# A nanobody against a Vibrionales HTH cro/C1-type protein

An arginine projected from one helix of the site, offering a binder both a charged tip for hydrogen bonds and a long stem to pack against. It belonged to the target, an HTH cro/C1-type domain-containing protein from Vibrionales, and the binder was a nanobody (VHH). Structures and outcomes alike came from computed predictions of the interface, not from measurements.

Target sequence: MLMSQEPIVIALIERRKLGNWSQEKLAASAGMSLKTYQRIERGEADIKMSQYRSITRTLKVTDLDVVLDVVGASEAAAEDVAAASRLLTSEERMLLIKLILSVKKQK

Starting nanobody sequence: EVQLLESGGGEVQPGGSLRLSCAASGSIFIFAILSWYRQAPGKQREWVSTIYADGETYYAESVKGRFTISRDNAKNTLYLQMSSLRAEDTAVYYCARLKFDDSSPDSGSHYWGQGTLVTVKP

The two are predicted to dock like this:
Amino acid sequence: MLMSQEPIVIALIERRKLGNWSQEKLAASAGMSLKTYQRIERGEADIKMSQYRSITRTLKVTDLDVVLDVVGASEAAAEDVAAASRLLTSEERMLLIKLILSVKKQK
Amino acid sequence: EVQLLESGGGEVQPGGSLRLSCAASGSIFIFAILSWYRQAPGKQREWVSTIYADGETYYAESVKGRFTISRDNAKNTLYLQMSSLRAEDTAVYYCARLKFDDSSPDSGSHYWGQGTLVTVKP
Repeated sequence: MLMSQEPIVIALIERRKLGNWSQEKLAASAGMSLKTYQRIERGEADIKMSQYRSITRTLKVTDLDVVLDVVGASEAAAEDVAAASRLLTSEERMLLIKLILSVKKQK
Repeated sequence: EVQLLESGGGEVQPGGSLRLSCAASGSIFIFAILSWYRQAPGKQREWVSTIYADGETYYAESVKGRFTISRDNAKNTLYLQMSSLRAEDTAVYYCARLKFDDSSPDSGSHYWGQGTLVTVKP
């Protein structure tokens, strides 16, 4: 059985913990049962886009925040970064590109 | 490979201030999610503060208002400005960088520095 977590979900878990949200409180605020939420965090259920949106709204994080978390949390695999970037609008991807170029310029 | 090296620890009187530094290398720093943790003798390591790539900061309740986390991307350096220090702040302070472990259902793990000792005299 595959036990790995989606990097997007890992990013949300970290944001929940740092924001001092219990699983119970976050689930309630995001409009889902505690059981449903716990299954998402444990990788036992795939997160639906509607669930993702409810969680990000509750945590007050943007899609760009989530993508930057994935990029910044580790030397992420190219496929994980590509998958996360699909959450972004074209404007948001341009911001990410500008950030990457600013890092390149400092070298 | 990610390397983290803390400095700035020492002895200080109650009410005093110290600034900790963490020099980072081995990966692109501006994206890093960086934290301070501390471990008092006989206790579990506890989270102190985190700063995200966009500058958003989070603090443990016990240090909120007294400690300030910051980063200098030009110098690849993480800071912790500690003020109004108390005896209970005595601990080894660790710099940490979040990494995701996609082979585990738990949230991410960290790269860790070796630590720097802060002692607040009684």

Residues were numbered sequentially along each chain, without an antibody numbering scheme. Each mutant was made from the best design so far, called the reference, and compared with it.

## Across the three binding loops

Y52F removed the hydroxyl from the binder's Tyr52 in CDR2. The starting design could not be placed reliably on the target, so none of its residues had known partners. The mutant was predicted to engage the target less strongly than the reference did. Its placement was also uncertain, leaving the hydroxyl's role unclear.

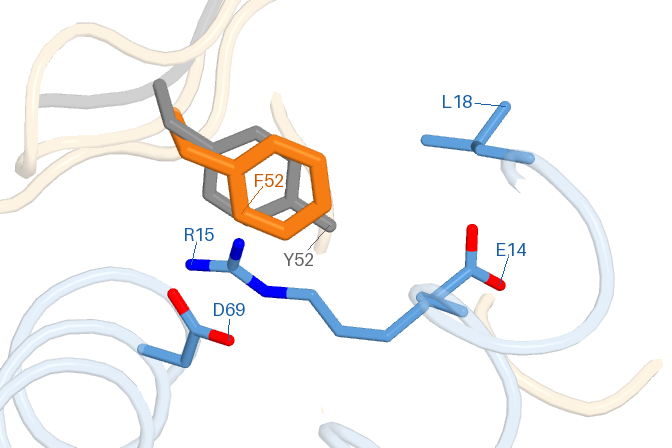
Y52F is shown with the old side chain in gray, the new one in orange, and target Glu14, Arg15, Leu18 and Asp69 in blue. These views use one predicted model apiece and draw its polar contacts as dashes; a bond that most other predictions lack is treated as absent in the text.

I33H replaced the binder's hydrophobic Ile33 in CDR1 with a polar ring. Against the target, this mutant performed worse than the reference in the prediction. It had no dependable pose, so a preference for a nonpolar side chain here was only a guess.

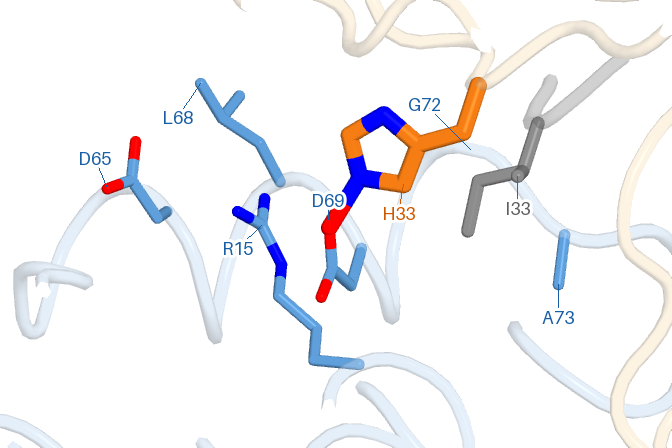
I33H is shown with target Arg15, Asp65, Leu68, Asp69, Gly72 and Ala73.

R97G stripped the long, positive side chain from the binder's Arg97 at the base of CDR3. It was computed to be an affinity-reducing change. Glycine both removes a charge and loosens the backbone, and without a reliable complex neither effect could be singled out.

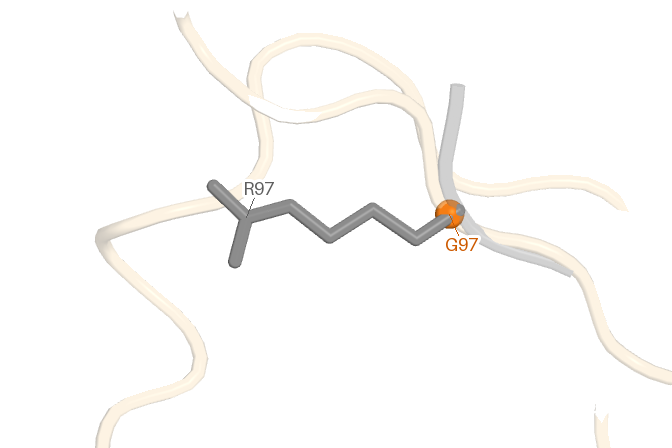
R97G is shown with the old binder laid onto the new pose and no target residue near enough to draw.

D102G took an acidic side chain, the binder's Asp102, out of the middle of CDR3. Owing to this mutation, the modelled complex weakened. The pose remained unsettled and offered no explanation.

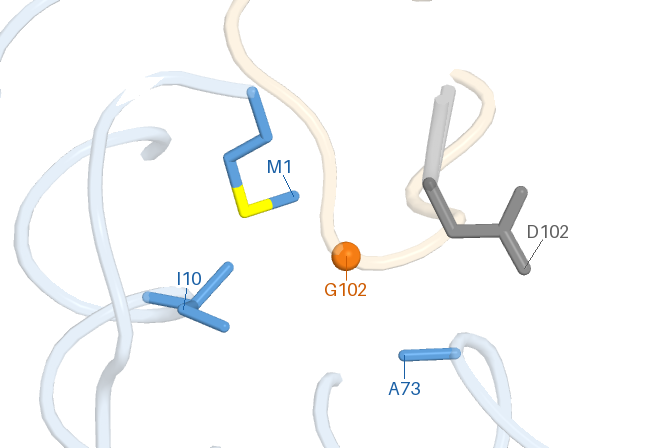
D102G is shown with target Met1, Ile10 and Ala73, the old binder laid onto the new pose.

S107W exchanged the binder's small Ser107 in CDR3 for a bulky indole. The predicted binding outlook was negative. Tryptophan may have been hard to accommodate, but no trustworthy contacts were available to show it.

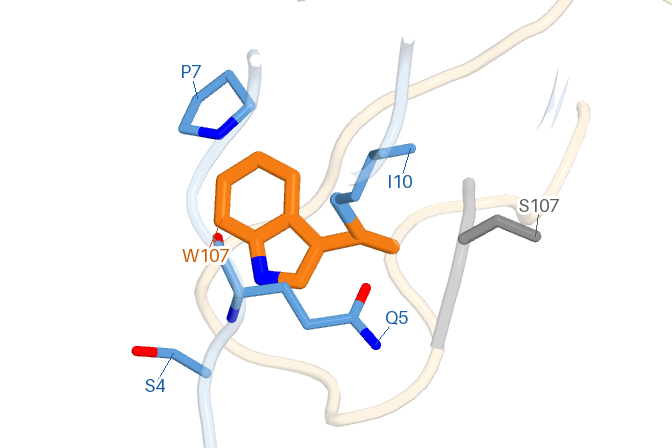
S107W is shown with target Ser4, Gln5, Pro7 and Ile10, the old binder laid onto the new pose.

F31M turned the rigid ring of the binder's Phe31 in CDR1 into a flexible but still hydrophobic chain. The mutant was predicted to engage the target less strongly than the reference. Shape may have mattered as well as hydrophobicity, although the docking stayed ambiguous.

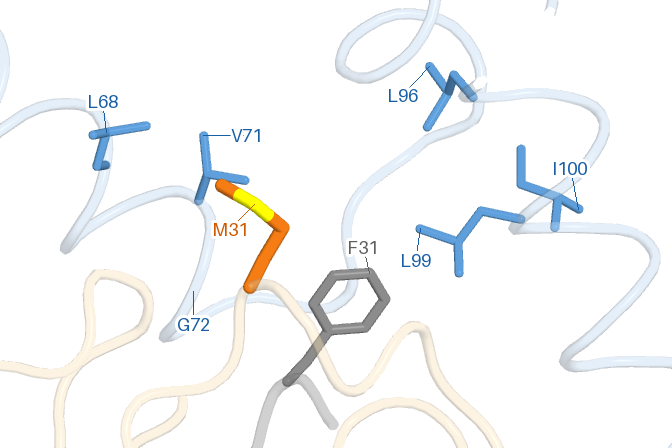
F31M is shown with target Leu68, Val71, Gly72, Leu96, Leu99 and Ile100.

F100N put a small polar amide in place of the binder's Phe100 in CDR3. In the computed comparison, it performed worse than the reference. Loss of nonpolar surface was a plausible cause, with no firm pose to support it.

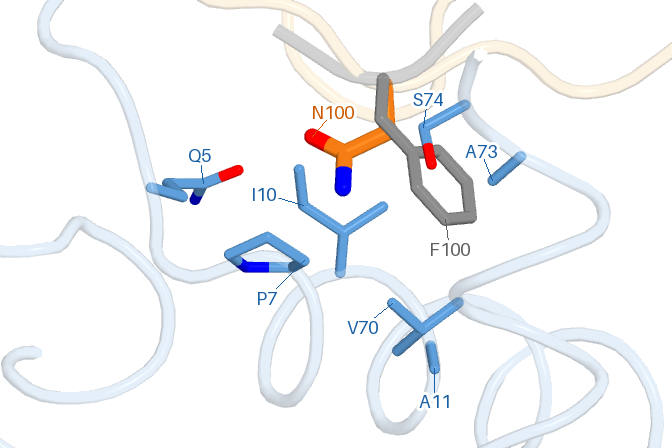
F100N is shown with target residues including Pro7, Ile10, Val70 and Ala73.

K99H replaced the binder's Lys99 in CDR3 with a shorter, mostly uncharged ring. This change was predicted to reduce affinity. Again there were no reliable contacts to explain it, and the starting design remained the reference.

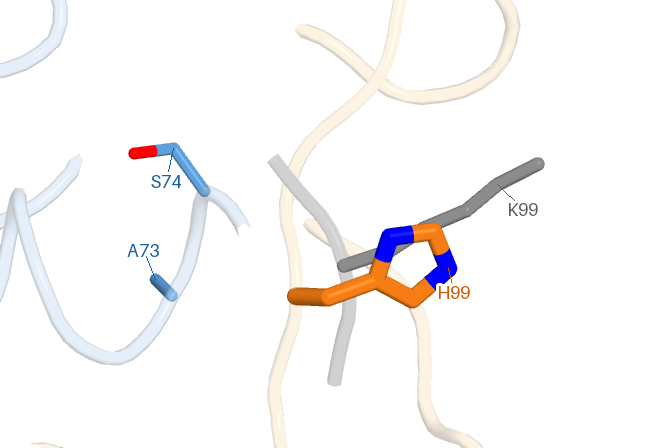
K99H is shown with target Ala73 and Ser74.

D54L replaced the binder's acidic Asp54 in CDR2 with a nonpolar side chain of similar shape. Owing to this mutation, the modelled complex strengthened greatly. The nanobody now took a well-defined pose, with Leu54 resting against target Leu68.

Target Leu68 lay on a helix that also carried Asp65 and Asp69. An aspartate approaching this patch would probably face repulsion and a cost for shedding water, whereas leucine could cover the nonpolar surface. The D54L mutant became the reference.

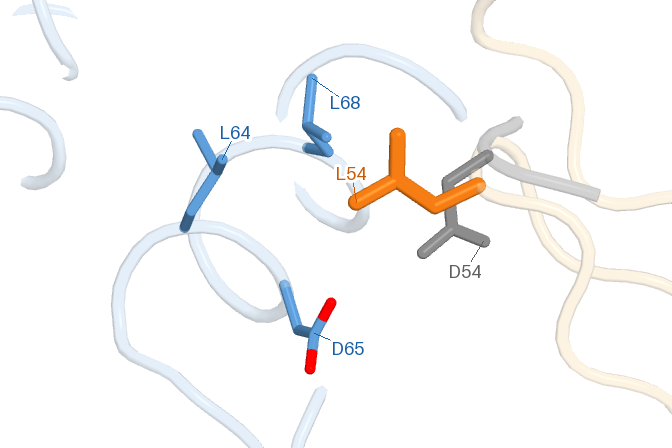
D54L is shown with target Leu64, Asp65 and Leu68.

## CDR1 and CDR2 against the target helices

I28L shifted the side-chain branch of the binder's Ile28 in CDR1, which lay against target Val103. The predicted binding outlook was neutral. Leu28 only grazed target Val71 and Val103, suggesting that a close fit mattered little here. The reference kept Ile28.

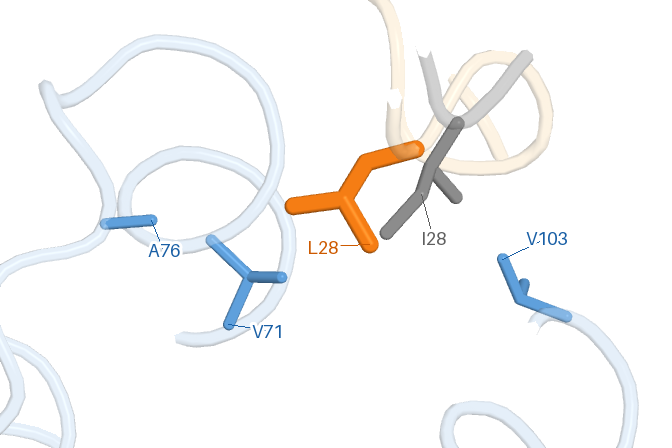
I28L is shown with target Val71, Ala76 and Val103.

E56T shortened and neutralized the binder's Glu56 in CDR2, which formed a salt bridge with target Arg15 while sitting near the negative charge of target Asp65. The mutant was predicted to engage the target more strongly than the reference did. Thr56 made only glancing contact with Arg15, and the binder's Leu54 gained packing against target Leu64.

A salt bridge has to be judged together with its surroundings. Relief of the repulsion from Asp65, along with the added leucine contact, apparently outweighed the lost pairing. The reference became D54L+E56T.

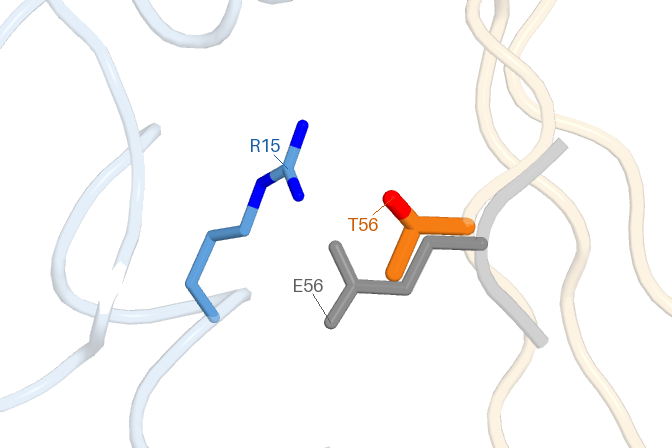
E56T is shown with target Arg15.

I28L was then made in this reference, where the binder's Ile28 still leaned on target Val103. It performed on par with the reference in the prediction. Leu28 held the Val103 contact, and elsewhere the binder's Lys99 gained a salt bridge with target Glu75. The two isomers seemed to do the same job, the extra bridge brought no evident benefit, and the mutation was not kept.

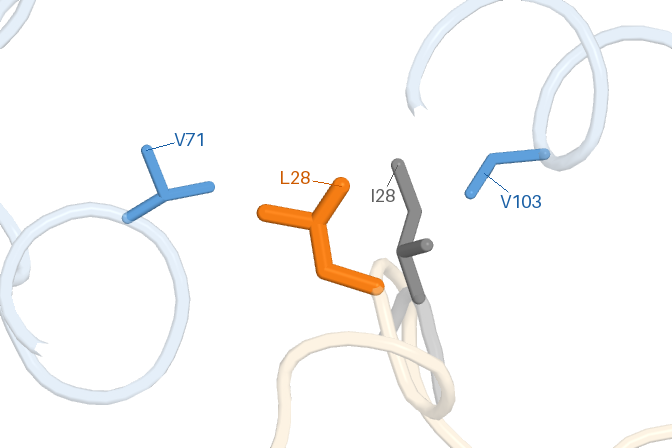
I28L is shown with target Val71 and Val103.

## CDR3 beside target Ile10 and Glu14

S107G removed the side chain of the binder's Ser107, which only brushed target Glu14 and Lys17. It was computed to be an affinity-neutral change. Gly107 had no persistent contact with the target, so the serine's light contacts had probably contributed little. The reference was unchanged.

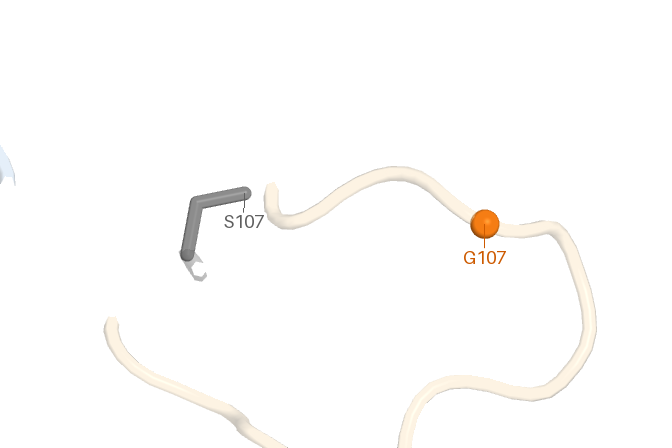
S107G is shown with the old binder laid onto the new pose and no target residue near enough to draw.

D101S removed the charge of the binder's Asp101, which had only marginal contact with target Ile10. With this mutation, the predicted complex weakened. Ser101 lightly touched target Ile10 and Glu75, but the binder's Ile28 lost its packing against target Val103, as did its Phe100 against target Ser74.

Because the losses appeared at other positions, Asp101 may have helped to shape CDR3 and so to seat the nanobody. A residue can matter while hardly meeting the target, and the aspartate stayed.

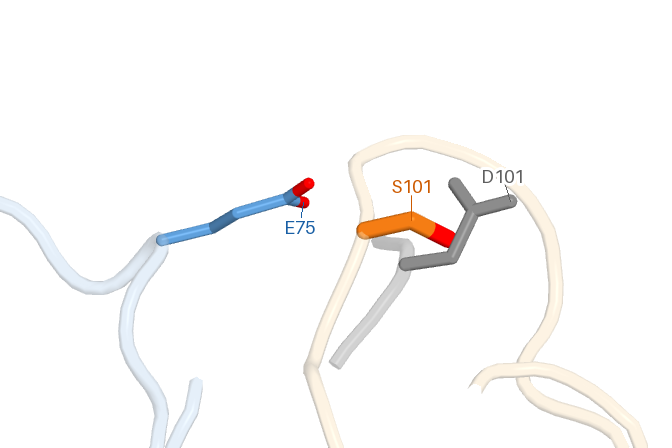
D101S is shown with target Glu75.

G108Y added a large aromatic side chain at the binder's Gly108, whose backbone formed a hydrogen bond with target Glu14. The computed binding outlook was neutral. Tyr108 also hydrogen-bonded to Glu14, but the binder's Leu98 no longer packed against that residue, and its Phe100 lost packing with target Ala11 and Asp69. Whatever the ring added was perhaps offset by disturbing its neighbors, and it was not carried forward.

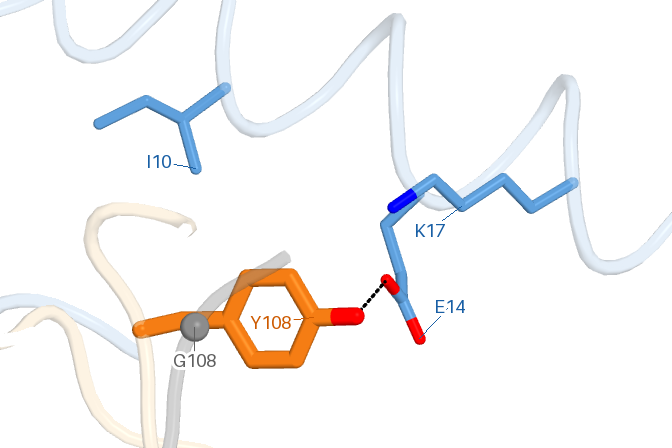
G108Y is shown with target Ile10, Glu14 and Lys17.

S107H put an imidazole ring in place of the binder's Ser107, with its faint contacts to target Glu14 and Lys17. The mutant was predicted to engage the target about as strongly as the reference did. His107 settled against target Gln5 and Ile10. The binder's Asp102 also packed against Gln5 and hydrogen-bonded to its backbone, while the binder's Lys99 formed a salt bridge with target Glu75.

These added contacts did not explain the unchanged outcome, though exposed polar pairings often do little more than replace bonds to water. Ser107 was retained.

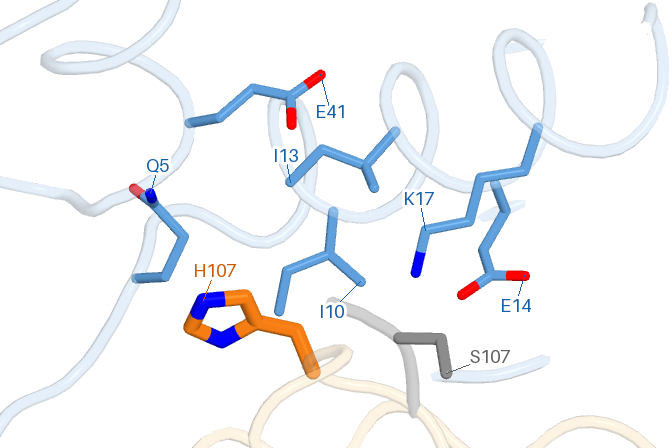
S107H is shown with target residues including Gln5, Ile10, Glu14 and Lys17.

G108I placed a branched aliphatic side chain at the binder's Gly108, again the position with a backbone hydrogen bond to target Glu14. Against the target, it was predicted to perform better than the reference. Ile108 packed against Glu14 in place of that bond. The binder's Leu98 lost packing with target Glu14 and Ala73, and its Phe100 with target Ala11.

Glutamate has a nonpolar stem, and isoleucine may have covered it more effectively than tyrosine did. Its branching may also have stiffened the loop, although the contacts alone did not show why the trade was favorable. The reference became D54L+E56T+G108I.

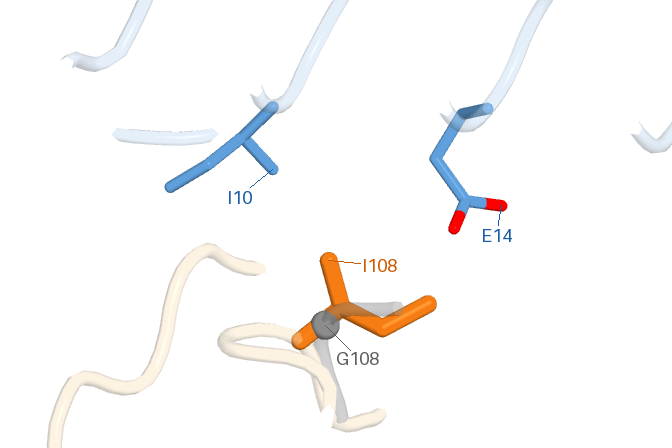
G108I is shown with target Ile10 and Glu14.

## The flanks at target Val103 and Leu18

I28L was tested in this background too, with the binder's Ile28 still against target Val103. The change was predicted to be neutral for affinity. Leu28 reached target Glu75 and Ala76 as well as Val103, while the binder's Arg97 lost its hydrogen bond to the backbone of target Gly72. Similar outcomes in three backgrounds suggested that either isomer suited the position, and Ile28 stayed.

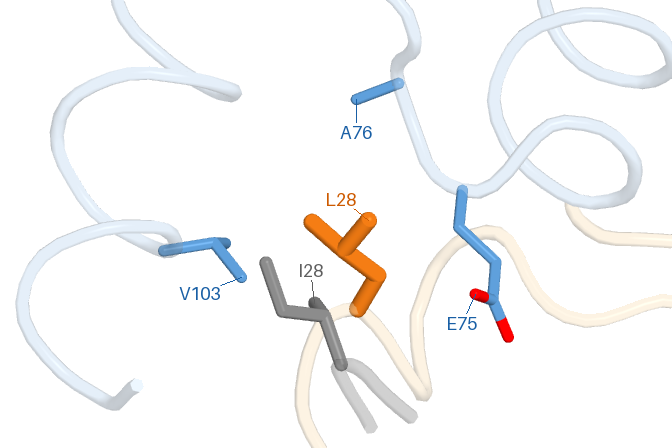
I28L is shown with target Glu75, Ala76 and Val103.

Y58M replaced the binder's Tyr58 in CDR2, which hydrogen-bonded to target Arg15 and lay across target Leu18 and Gly19. Owing to this mutation, the modelled complex weakened. Met58 found no lasting partner on the target. Elsewhere, the binder's Ala53, Leu98 and Phe100 gained packing with target Leu68, Glu14 and Ala11, respectively.

Those gains apparently could not make up for a side chain that supplied both a flat packing surface and a hydroxyl for the arginine. Tyr58 was kept.

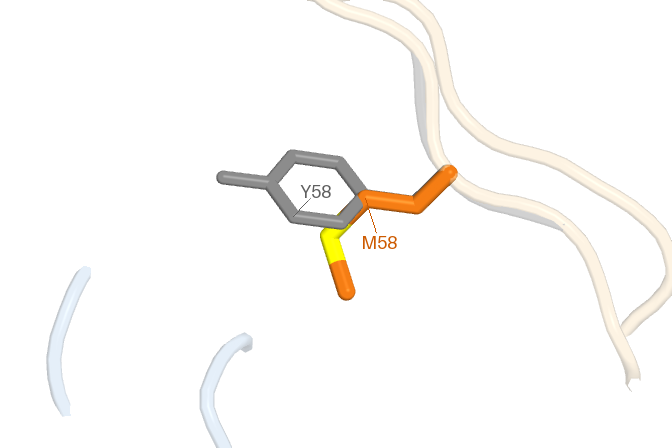
Y58M is shown with the old binder laid onto the new pose and no target residue near enough to draw.

## The interface as a whole

The best design in the series was D54L+E56T+G108I. It ranked far above the starting nanobody, and its interface was predicted with confidence.

Final nanobody sequence: EVQLLESGGGEVQPGGSLRLSCAASGSIFIFAILSWYRQAPGKQREWVSTIYALGTTYYAESVKGRFTISRDNAKNTLYLQMSSLRAEDTAVYYCARLKFDDSSPDSISHYWGQGTLVTVKP

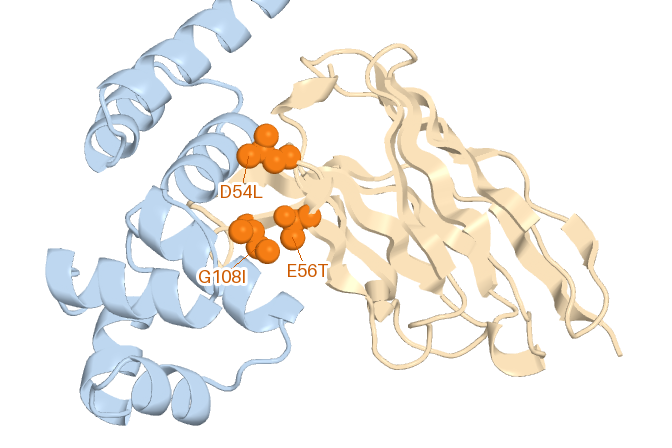
The whole final complex is shown with the target in pale blue, the binder in pale orange, and the side chains that differ from the start as orange spheres.

The predictions favored nonpolar cover for the target's hydrophobic helical surface. The clearest case was leucine at binder position 54, against target Leu64 and Leu68. In CDR1, Phe31 met target Leu68, Val71, Leu99 and Ile100, Ile30 met Leu99 and Val103, and position 28 accepted isoleucine or leucine beside Val103. The binder's Ile33 rested against target Asp69.

Around target Arg15 and Leu18, the predictions favored tyrosines at binder positions 52 and 58, with the binder's Trp47 and Thr50 also covering Leu18. Neutral threonine was preferred to glutamate at binder position 56.

In CDR3, the favored design set Phe100 among target Pro7, Ile10, Val70 and Ala73, with a hydrogen bond between its backbone and that of Ala73, and placed Ile108 on target Glu14. The binder's Arg97 and Tyr111 hydrogen-bonded to the target's Gly72 backbone and to Glu75, respectively. The binder's Ser107 lay against target Ile10, though glycine and histidine had served equally well in an earlier reference.

The predictions argued against acidic side chains at binder positions 54 and 56, methionine in place of Tyr58, and serine in place of Asp101. They also favored keeping the binder's Phe31, Ile33, Tyr52, Arg97, Lys99, Phe100 and Asp102 and avoiding tryptophan at position 107, but each of those preferences rested on a single substitution in a design whose pose was uncertain.